# A helical minibinder against chorismate mutase

This site on a Bacillota chorismate mutase posed a problem of mixed chemistry. Nonpolar side chains lay beside acidic and basic ones, while glycines left stretches of backbone exposed. A binder had to cover the greasy patches without stranding polar groups that would otherwise bond to water.

Target sequence: MRGVRGAITVEEDRKEAIWSAAATLVETMLRENGIAPETIGAAIFSATEDLVSAFPSAGVRARVDGFDAVPLFDARQLAIEGSLPHCIRVLLLVDTEKGQKDIRHIYLGGAAKLRPDLAGA

Starting binder, 66 residues: SMPMEENMMLNFEYFYRNIADEIAGMSMDEVMSKFMDMYGHFYMMDEEIYNRMKARFSAYMEAQRQ

Modelled complex:
Amino acid sequence: MRGVRGAITVEEDRKEAIWSAAATLVETMLRENGIAPETIGAAIFSATEDLVSAFPSAGVRARVDGFDAVPLFDARQLAIEGSLPHCIRVLLLVDTEKGQKDIRHIYLGGAAKLRPDLAGA
Amino acid sequence: SMPMEENMMLNFEYFYRNIADEIAGMSMDEVMSKFMDMYGHFYMMDEEIYNRMKARFSAYMEAQRQ
């Protein structure tokens, strides 16, 4: 089993924006890692306190094929001073033979700043 | 760096999908300017990287129009 992590920023607190961002993030995570939804044991979502208009997990179930049987869980992201606002985070628990260093973690929008190597350091 | 440029490509794909209708009437220079306004702050850019990514973004857009 491996964890696959993703994060994405959302432009505004609105249902369509939250659903679109969550679905895009999960689809990218699946594509970039070659994940079939059947191999996902669970999908855990968090949203920052400024995103209250919709459940990110509901957007994924509605828009990403194969998620009807995947256990989904939504959590509130810890409100830490200076942390990235308007952010959805996802953790996928996946049955895979891939090594831990072969997993591609996905960071979209402003979430790119969560990775020092993405700043060119 | 390779990780940075790969992330920029994924971010461009995300950007493109969100505003595809608006982009339809833009030149590649206008598209690049809009992308850099929204996301450029997250990346350590130089002229060589900028031109390389512009070429990659252009190829992606052409493939989407096929």
């Amino acid at each position: 089993m491996r964890g696959v992590r993703g994060a994405i920023t959302v432009e505004e607190d609105r249902k369509e924006a939250i659903w679109s961002a969550a679905a895009t993030l999960v689809e990218t995570m699946l594509r970039e890692n070659g994940i079939a939804p059947e191999t996902i044991g669970a999908a855990i979502f968090s949203a920052t306190e400024d995103l209250v208009s919709a459940f990110p997990s509901a957007g994924v179930r509605a828009r990403v094929d194969g998620f009807d049987a995947v256990p989904l869980f939504d959590a509130r992201q810890l409100a830490i001073e200076g942390s990235l606002p308007h952010c959805i985070r996802v953790l996928l628990l996946v049955d895979t033979e891939k090594g831990q260093k072969d997993i591609r973690h996905i960071y979209l929008g402003g979430a790119a700043k969560l990775r020092p190597d993405l700043a060119g350091a | 760096s390779m990780p940075m440029e790969e992330n920029m490509m994924l971010n461009f794909e995300y950007f493109y999908r969100n505003i595809a209708d608006e982009i339809a009437g833009m030149s590649m220079d206008e598209v690049m300017s809009k992308f850099m306004d929204m996301y450029g702050h997250f990346y350590m850019m130089d002229e060589e990287i900028y031109n390389r990514m512009k070429a990659r973004f252009s190829a992606y857009m052409e493939a989407q129009r096929q």

Every structure and binding outcome here came from prediction, and none was measured. In the starting model, the binder's first helix made most of the contacts, helped by its second helix and the following loop. Each design changed the running best, which at first was this starting binder.

## The face of the first helix

Phenylalanine in place of Tyr14, together with glycine in place of Asn18, was computed to be unfavorable. Tyr14 had rested against the target's Ile8, Thr24 and Leu108, while Asn18 only grazed its Ser20. The variant could not be placed reliably on the target. Losing the tyrosine hydroxyl or loosening the helix with glycine could each have been responsible.

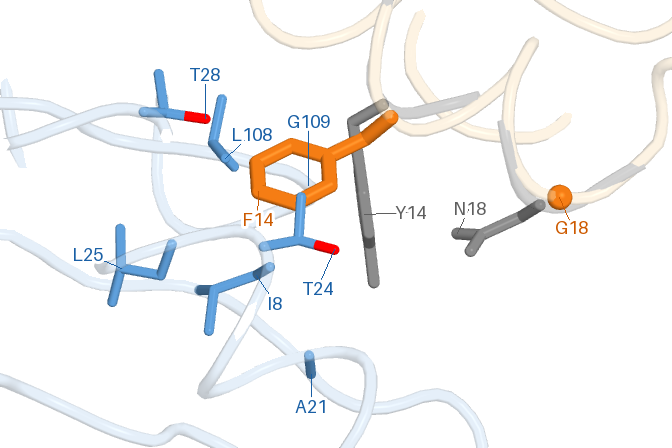
Phenylalanine for Tyr14 and glycine for Asn18, overlaid on the earlier pose near target Ile8, Thr24 and Leu108, with old side chains gray, new ones orange and target residues blue. Each close-up shows one of several predicted models, with close polar atoms joined by dashes; some don't hold up in repeat predictions, and the text doesn't count them.

Tryptophan in place of Glu13 was also computed to be unfavorable. The glutamate had formed a salt bridge with the target's Arg31, and the new design had no dependable pose. A bulky, neutral ring was probably a poor substitute for that charge pairing.

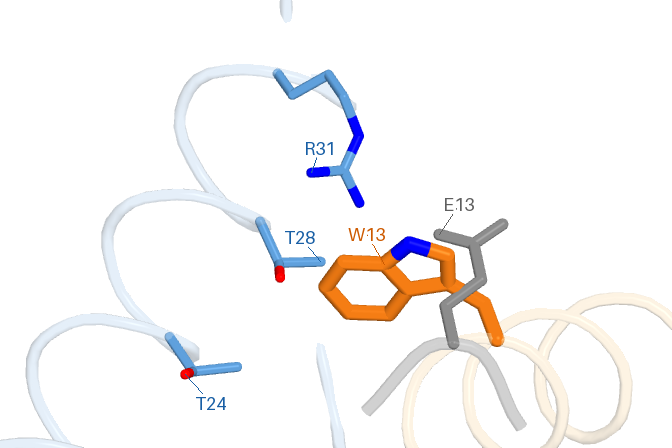
Tryptophan in place of Glu13, beside target Thr24, Thr28 and Arg31.

A design with tyrosine in place of Met4 and glutamine in place of Leu10 came out as unfavorable. Met4 had lain along the target's tail at Leu118, Ala119 and Gly120, and Leu10 against its Glu32. No trustworthy complex emerged, so it remained unclear whether the stiff ring or the more polar glutamine carried the cost.

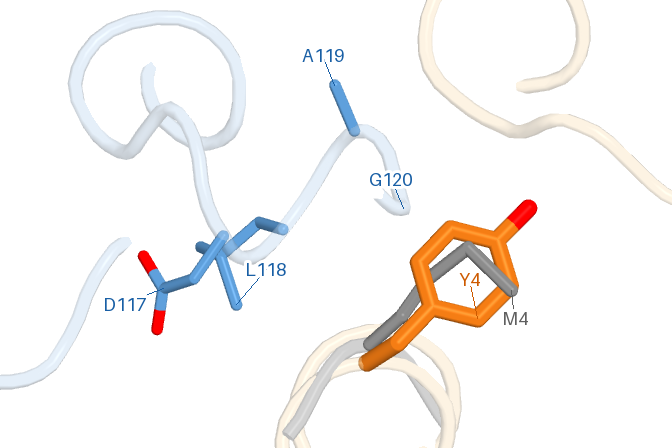
Tyrosine in place of Met4, overlaid on the earlier pose near target Leu118, Ala119 and Gly120.

## The second helix and its loop

Glutamine in place of Tyr39, in the second helix, was computed to be unfavorable. The tyrosine had covered the target's Gly109, and without it the binder's position became uncertain. Glycine leaves backbone open to a flat ring, a fit that a flexible amide may not have reproduced.

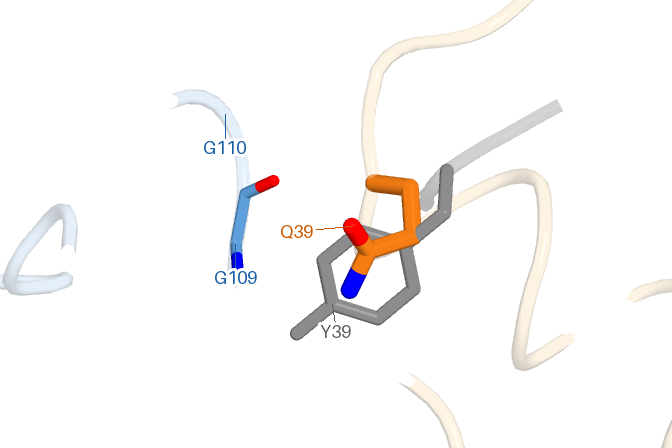
Glutamine in place of Tyr39, overlaid on the earlier pose near target Gly109 and Gly110.

For tyrosine in place of Met38 with isoleucine in place of Tyr43, the computed outcome was unfavorable. Met38, on the second helix, had just brushed the target's Glu11, and Tyr43, in the loop, had leaned on its Ala112. With no reliable model of the variant, the added bulk at one position could not be separated from the lost ring at the other.

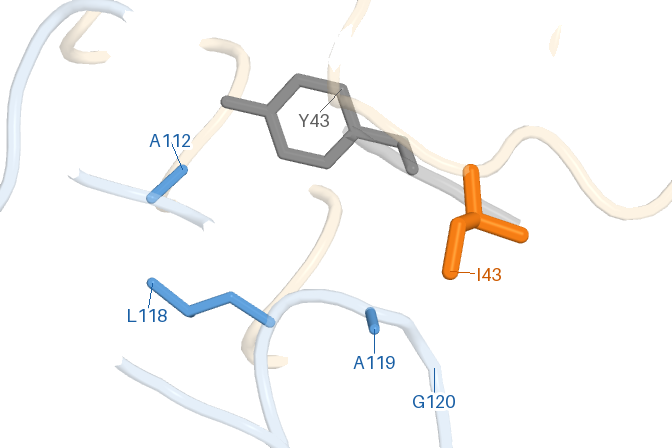
Isoleucine in place of Tyr43, overlaid on the earlier pose near target Ala112 and Leu118.

## Polar side chains of the first helix

Aspartate in place of Arg17 was computed to be unfavorable. Arg17 had sat near the target's Arg31, so reversing its charge might have been expected to relieve repulsion, yet no settled pose resulted. Aspartate may have been too short, too poor a helix former, or too close to the target's acidic Glu27.

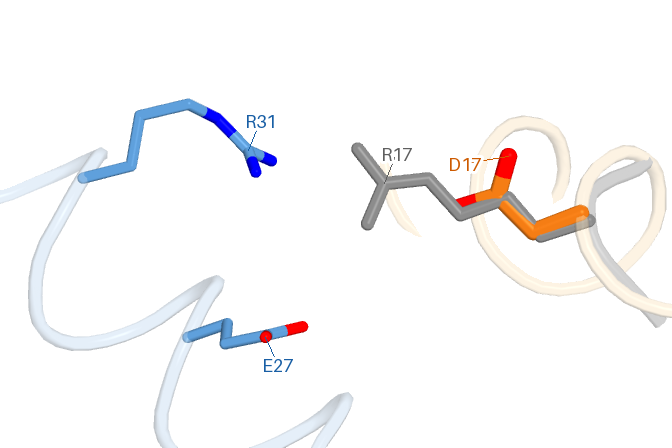
Aspartate in place of Arg17, overlaid on the earlier pose near target Glu27 and Arg31.

With tryptophan in place of Asn7, the prediction was unfavorable. The asparagine had hydrogen-bonded to the backbone of the target's Tyr107 and touched its Leu118. The variant's placement was unreliable, plausibly because a large indole could not stand in for a compact amide so near the target's main chain.

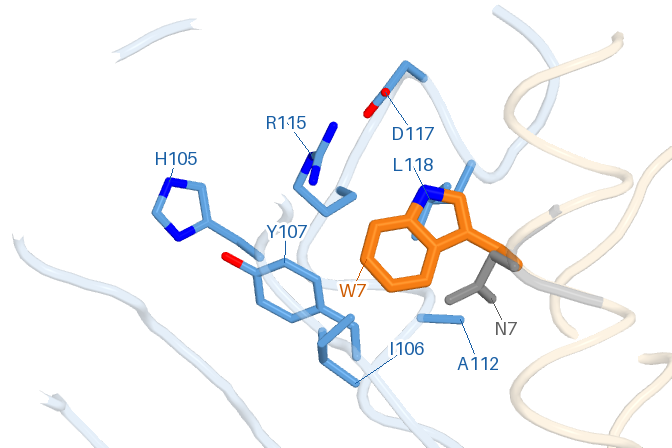
Tryptophan in place of Asn7, overlaid on the earlier pose near target Tyr107 and Leu118.

Valine in place of Asn7 was likewise computed to be unfavorable, again without a credible pose. Valine is close to asparagine in size, but its side chain cannot bond to the backbone of the target's Tyr107. Taken with the tryptophan result, this suggested that the position depended on its hydrogen bond, and that compactness alone was insufficient.

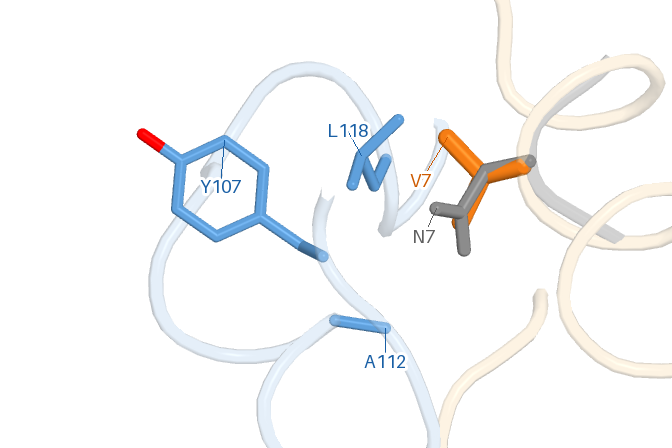
Valine in place of Asn7, overlaid on the earlier pose near target Tyr107, Ala112 and Leu118.

## Across the target's strands and loops

Methionine in place of Phe42, in the second helix, was computed to be about neutral. It kept the ring's contacts with the target's Gly110 and Lys113 and also reached its Gly109 and Ala112. Elsewhere, binder Glu6 gained a salt bridge to target Arg104 and binder Tyr14 met target Gly109, while binder Tyr43 left target Ala112. The rearrangement brought no clear advantage and was not carried forward.

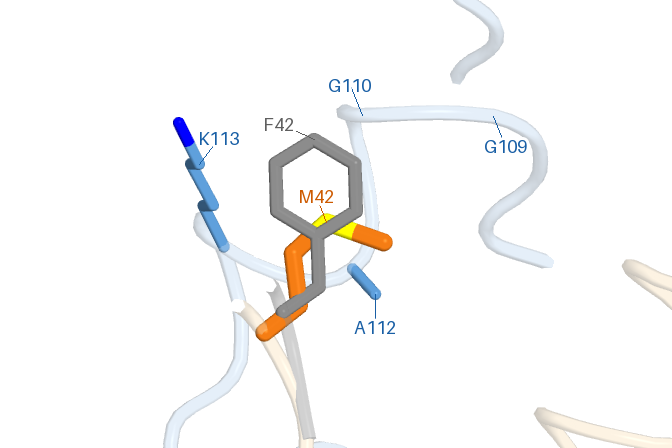
Methionine in place of Phe42, beside target Gly109, Gly110, Ala112 and Lys113.

Alanine in place of Glu6, combined with proline in place of Tyr14, gave an unfavorable prediction. Glu6 had no consistent partner in the running best, whereas Tyr14 lay against the target's Ile8, Thr24 and Leu108. No firm pose emerged. Proline, which removes the ring and tends to break helices, was the likelier cause, though it was not tested alone.

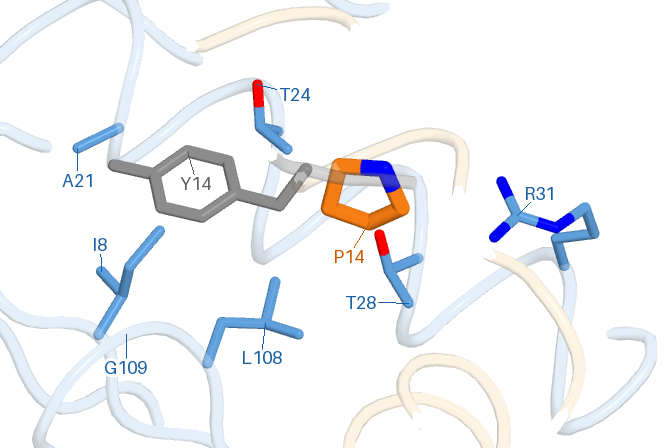
Proline in place of Tyr14, overlaid on the earlier pose near target Ile8, Thr24 and Leu108.

Serine in place of Pro3 and phenylalanine in place of Tyr60 were together computed to be unfavorable. Pro3, at the start of the first helix, had only skimmed the target's Asp117 and Leu118, and Tyr60, in the third helix, had no lasting target contact. The contacts did not explain why this design lacked a reliable pose.

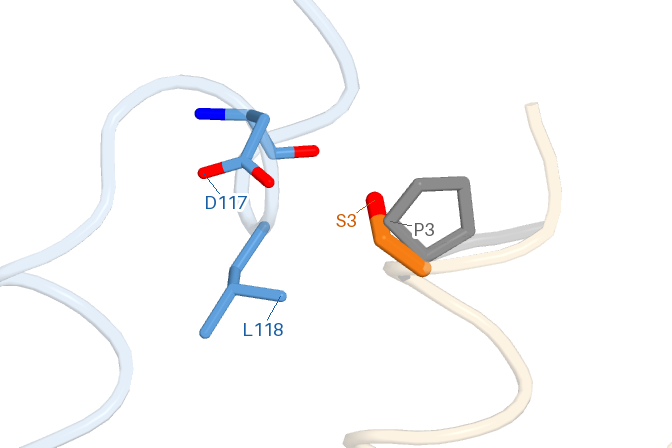
Serine in place of Pro3, overlaid on the earlier pose near target Asp117 and Leu118.

Histidine in place of Asn11 came out as unfavorable. From the first helix, Asn11 had pressed against the target's Leu108 and hydrogen-bonded to the backbone of its Gly109. The variant could not be positioned with confidence. Histidine also forms hydrogen bonds, but its ring probably did not match the amide's reach and angle.

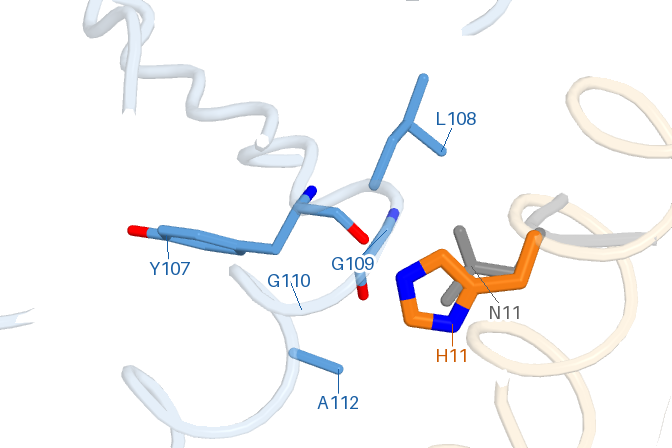
Histidine in place of Asn11, overlaid on the earlier pose near target Leu108 and Gly109.

Histidine in place of Ile19 was computed to be strongly favorable, and this design became the running best. The isoleucine, further along the first helix, had made no steady target contact, but histidine hydrogen-bonded to the target's Glu11. Binder Tyr14 gained contacts with target Ala21 and Gly109, and binder Arg17 bonded to target Thr24, although binder Asn7 lost touch with target Leu118. The new polar anchor may have helped seat the whole helix.

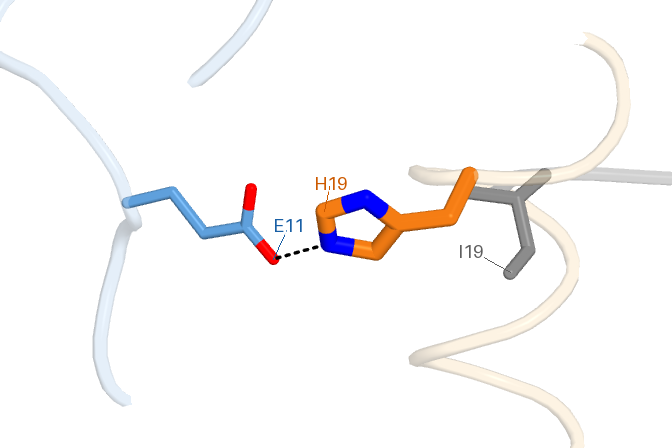
Histidine in place of Ile19, beside target Glu11.

On that background, threonine in place of Tyr14 was computed to be strongly unfavorable. The tyrosine had spanned the target's Ile8, Ala21, Thr24 and Gly109 and hydrogen-bonded to the backbone of its Thr9. Threonine yielded no dependable complex. It retained a hydroxyl, but was presumably too short to fill that space or reach that backbone.

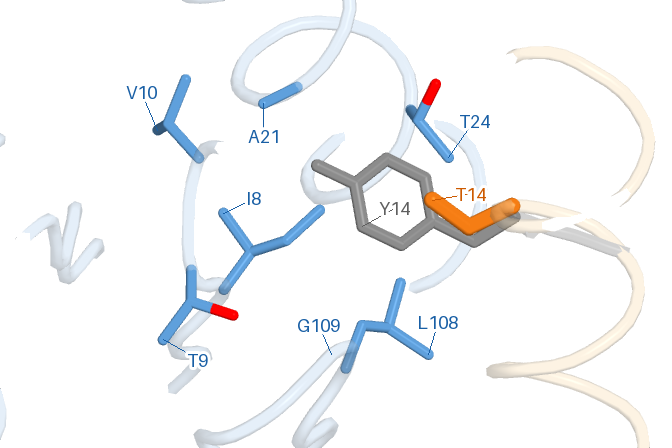
Threonine in place of Tyr14, overlaid on the earlier pose near target Ile8, Thr9, Ala21 and Thr24.

Leucine in place of Phe42 was computed to be favorable and joined His19 in the running best. The phenylalanine had by then touched the target's Gly110, Ala112 and Lys113; leucine kept only Gly110 and Lys113, while binder Asn7 regained target Leu118. As methionine had also been tolerated, a ring seemed unnecessary here, and the more compact leucine may have let other residues settle closer.

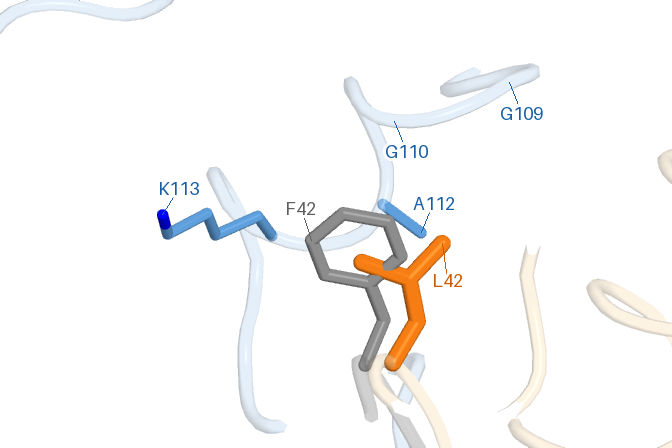
Leucine in place of Phe42, beside target Gly110, Ala112 and Lys113.

## Along the target's helix and tail

Lysine in place of Arg17 was computed to make little difference, so arginine stayed. Arg17 had rested on and hydrogen-bonded to the target's Thr24 and formed a salt bridge with its Glu27; lysine kept only the hydrogen bond. Binder Met2 and Leu42 picked up target Arg104 and Ala112, respectively, while binder Met4 lost target Ala119 and Gly120, and binder Asn7 lost target Leu118. Set against the earlier aspartate, this suggested that either long, positive side chain could serve.

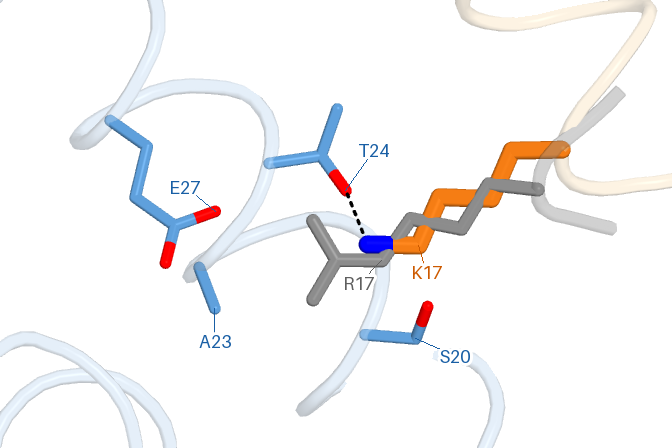
Lysine in place of Arg17, beside target Thr24 and Glu27.

For tyrosine in place of Leu10, the computed outcome was strongly unfavorable. Leucine had fitted against Thr28 and Glu32 on the target's helix, and the variant had no reliable pose. The longer, rigid ring may have crowded the gap between the helices or carried a hydroxyl into an unsuitable spot.

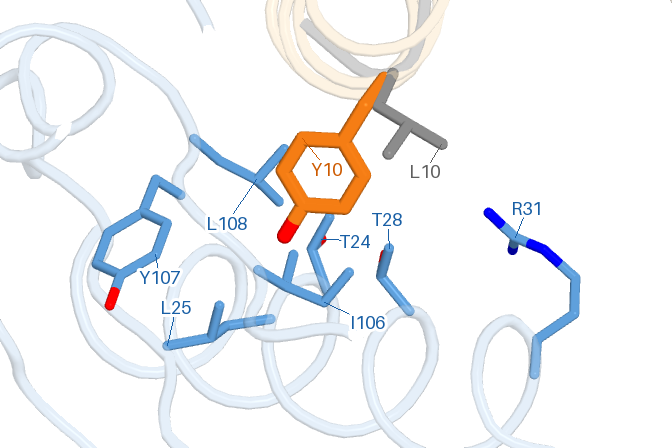
Tyrosine in place of Leu10, overlaid on the earlier pose near target Thr28, Arg31 and Leu108.

Lysine in place of Glu6, together with lysine in place of Met44, was computed to be favorable, and both were kept. On the first helix, Glu6 had scarcely reached the target's Arg104; Lys6 formed a salt bridge with target Glu32 despite lying near that like-charged arginine. In the loop, Lys44 kept methionine's contact with target Gly120 but lost the backbone hydrogen bond to target Ala119. Binder Met4 and Asn7 also ceased to pack against target Leu118. The new salt bridge was a plausible source of the gain, but neither change was tested alone.

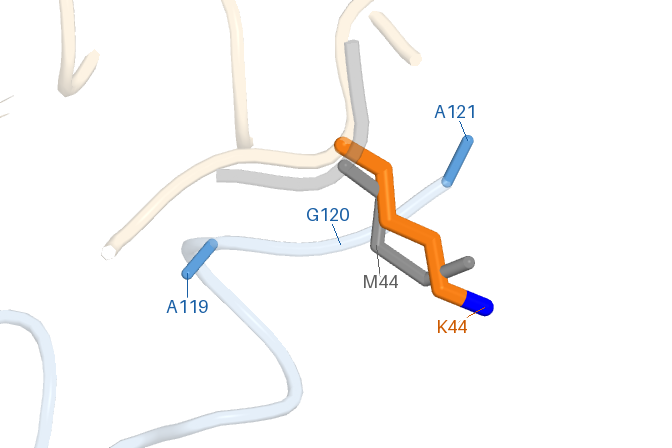
Lysine in place of Met44, beside target Ala119, Gly120 and Ala121.

## The interface as a whole

The best design overall carried Lys6, His19, Leu42 and Lys44. It was computed to be far more favorable than the start, with a confidently predicted interface.

Final binder: SMPMEKNMMLNFEYFYRNHADEIAGMSMDEVMSKFMDMYGHLYKMDEEIYNRMKARFSAYMEAQRQ

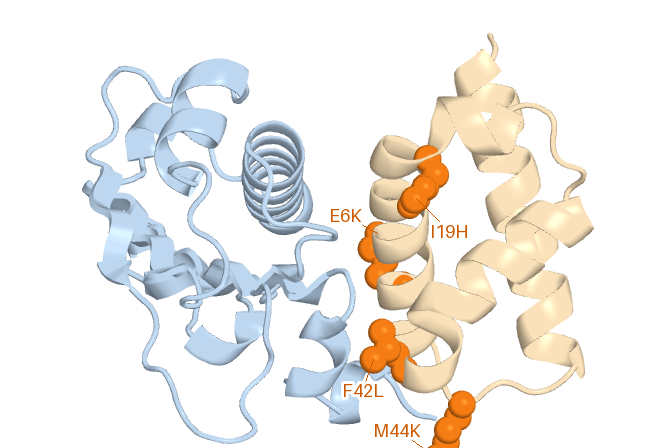
The final complex, with the target pale blue, the binder pale orange and side chains that differ from the start as orange spheres.

The predictions favored a binder whose first helix paired close packing with hydrogen bonds to the target's backbone. Small amides at binder positions 7 and 11 bonded to target Tyr107 and Gly109, tyrosine at 14 covered a broad patch and reached target Thr9, and leucine at 10 fitted against the target's helix. Around these, the models favored complementary polar groups, notably binder His19 at target Glu11, an acid at 13 facing target Arg31, and a long basic side chain at 17 near target Thr24 and Glu27. The lysines at 6 and 44 were supported only as a pair. On the binder's second helix, tyrosine at 39 and leucine at 42 suited the surface around target Gly109 and Gly110.

The predictions disfavored replacing the backbone-binding amides, removing the rings at binder positions 14 or 39, putting bulky aromatics at 10 or 13, and placing a short acid at 17.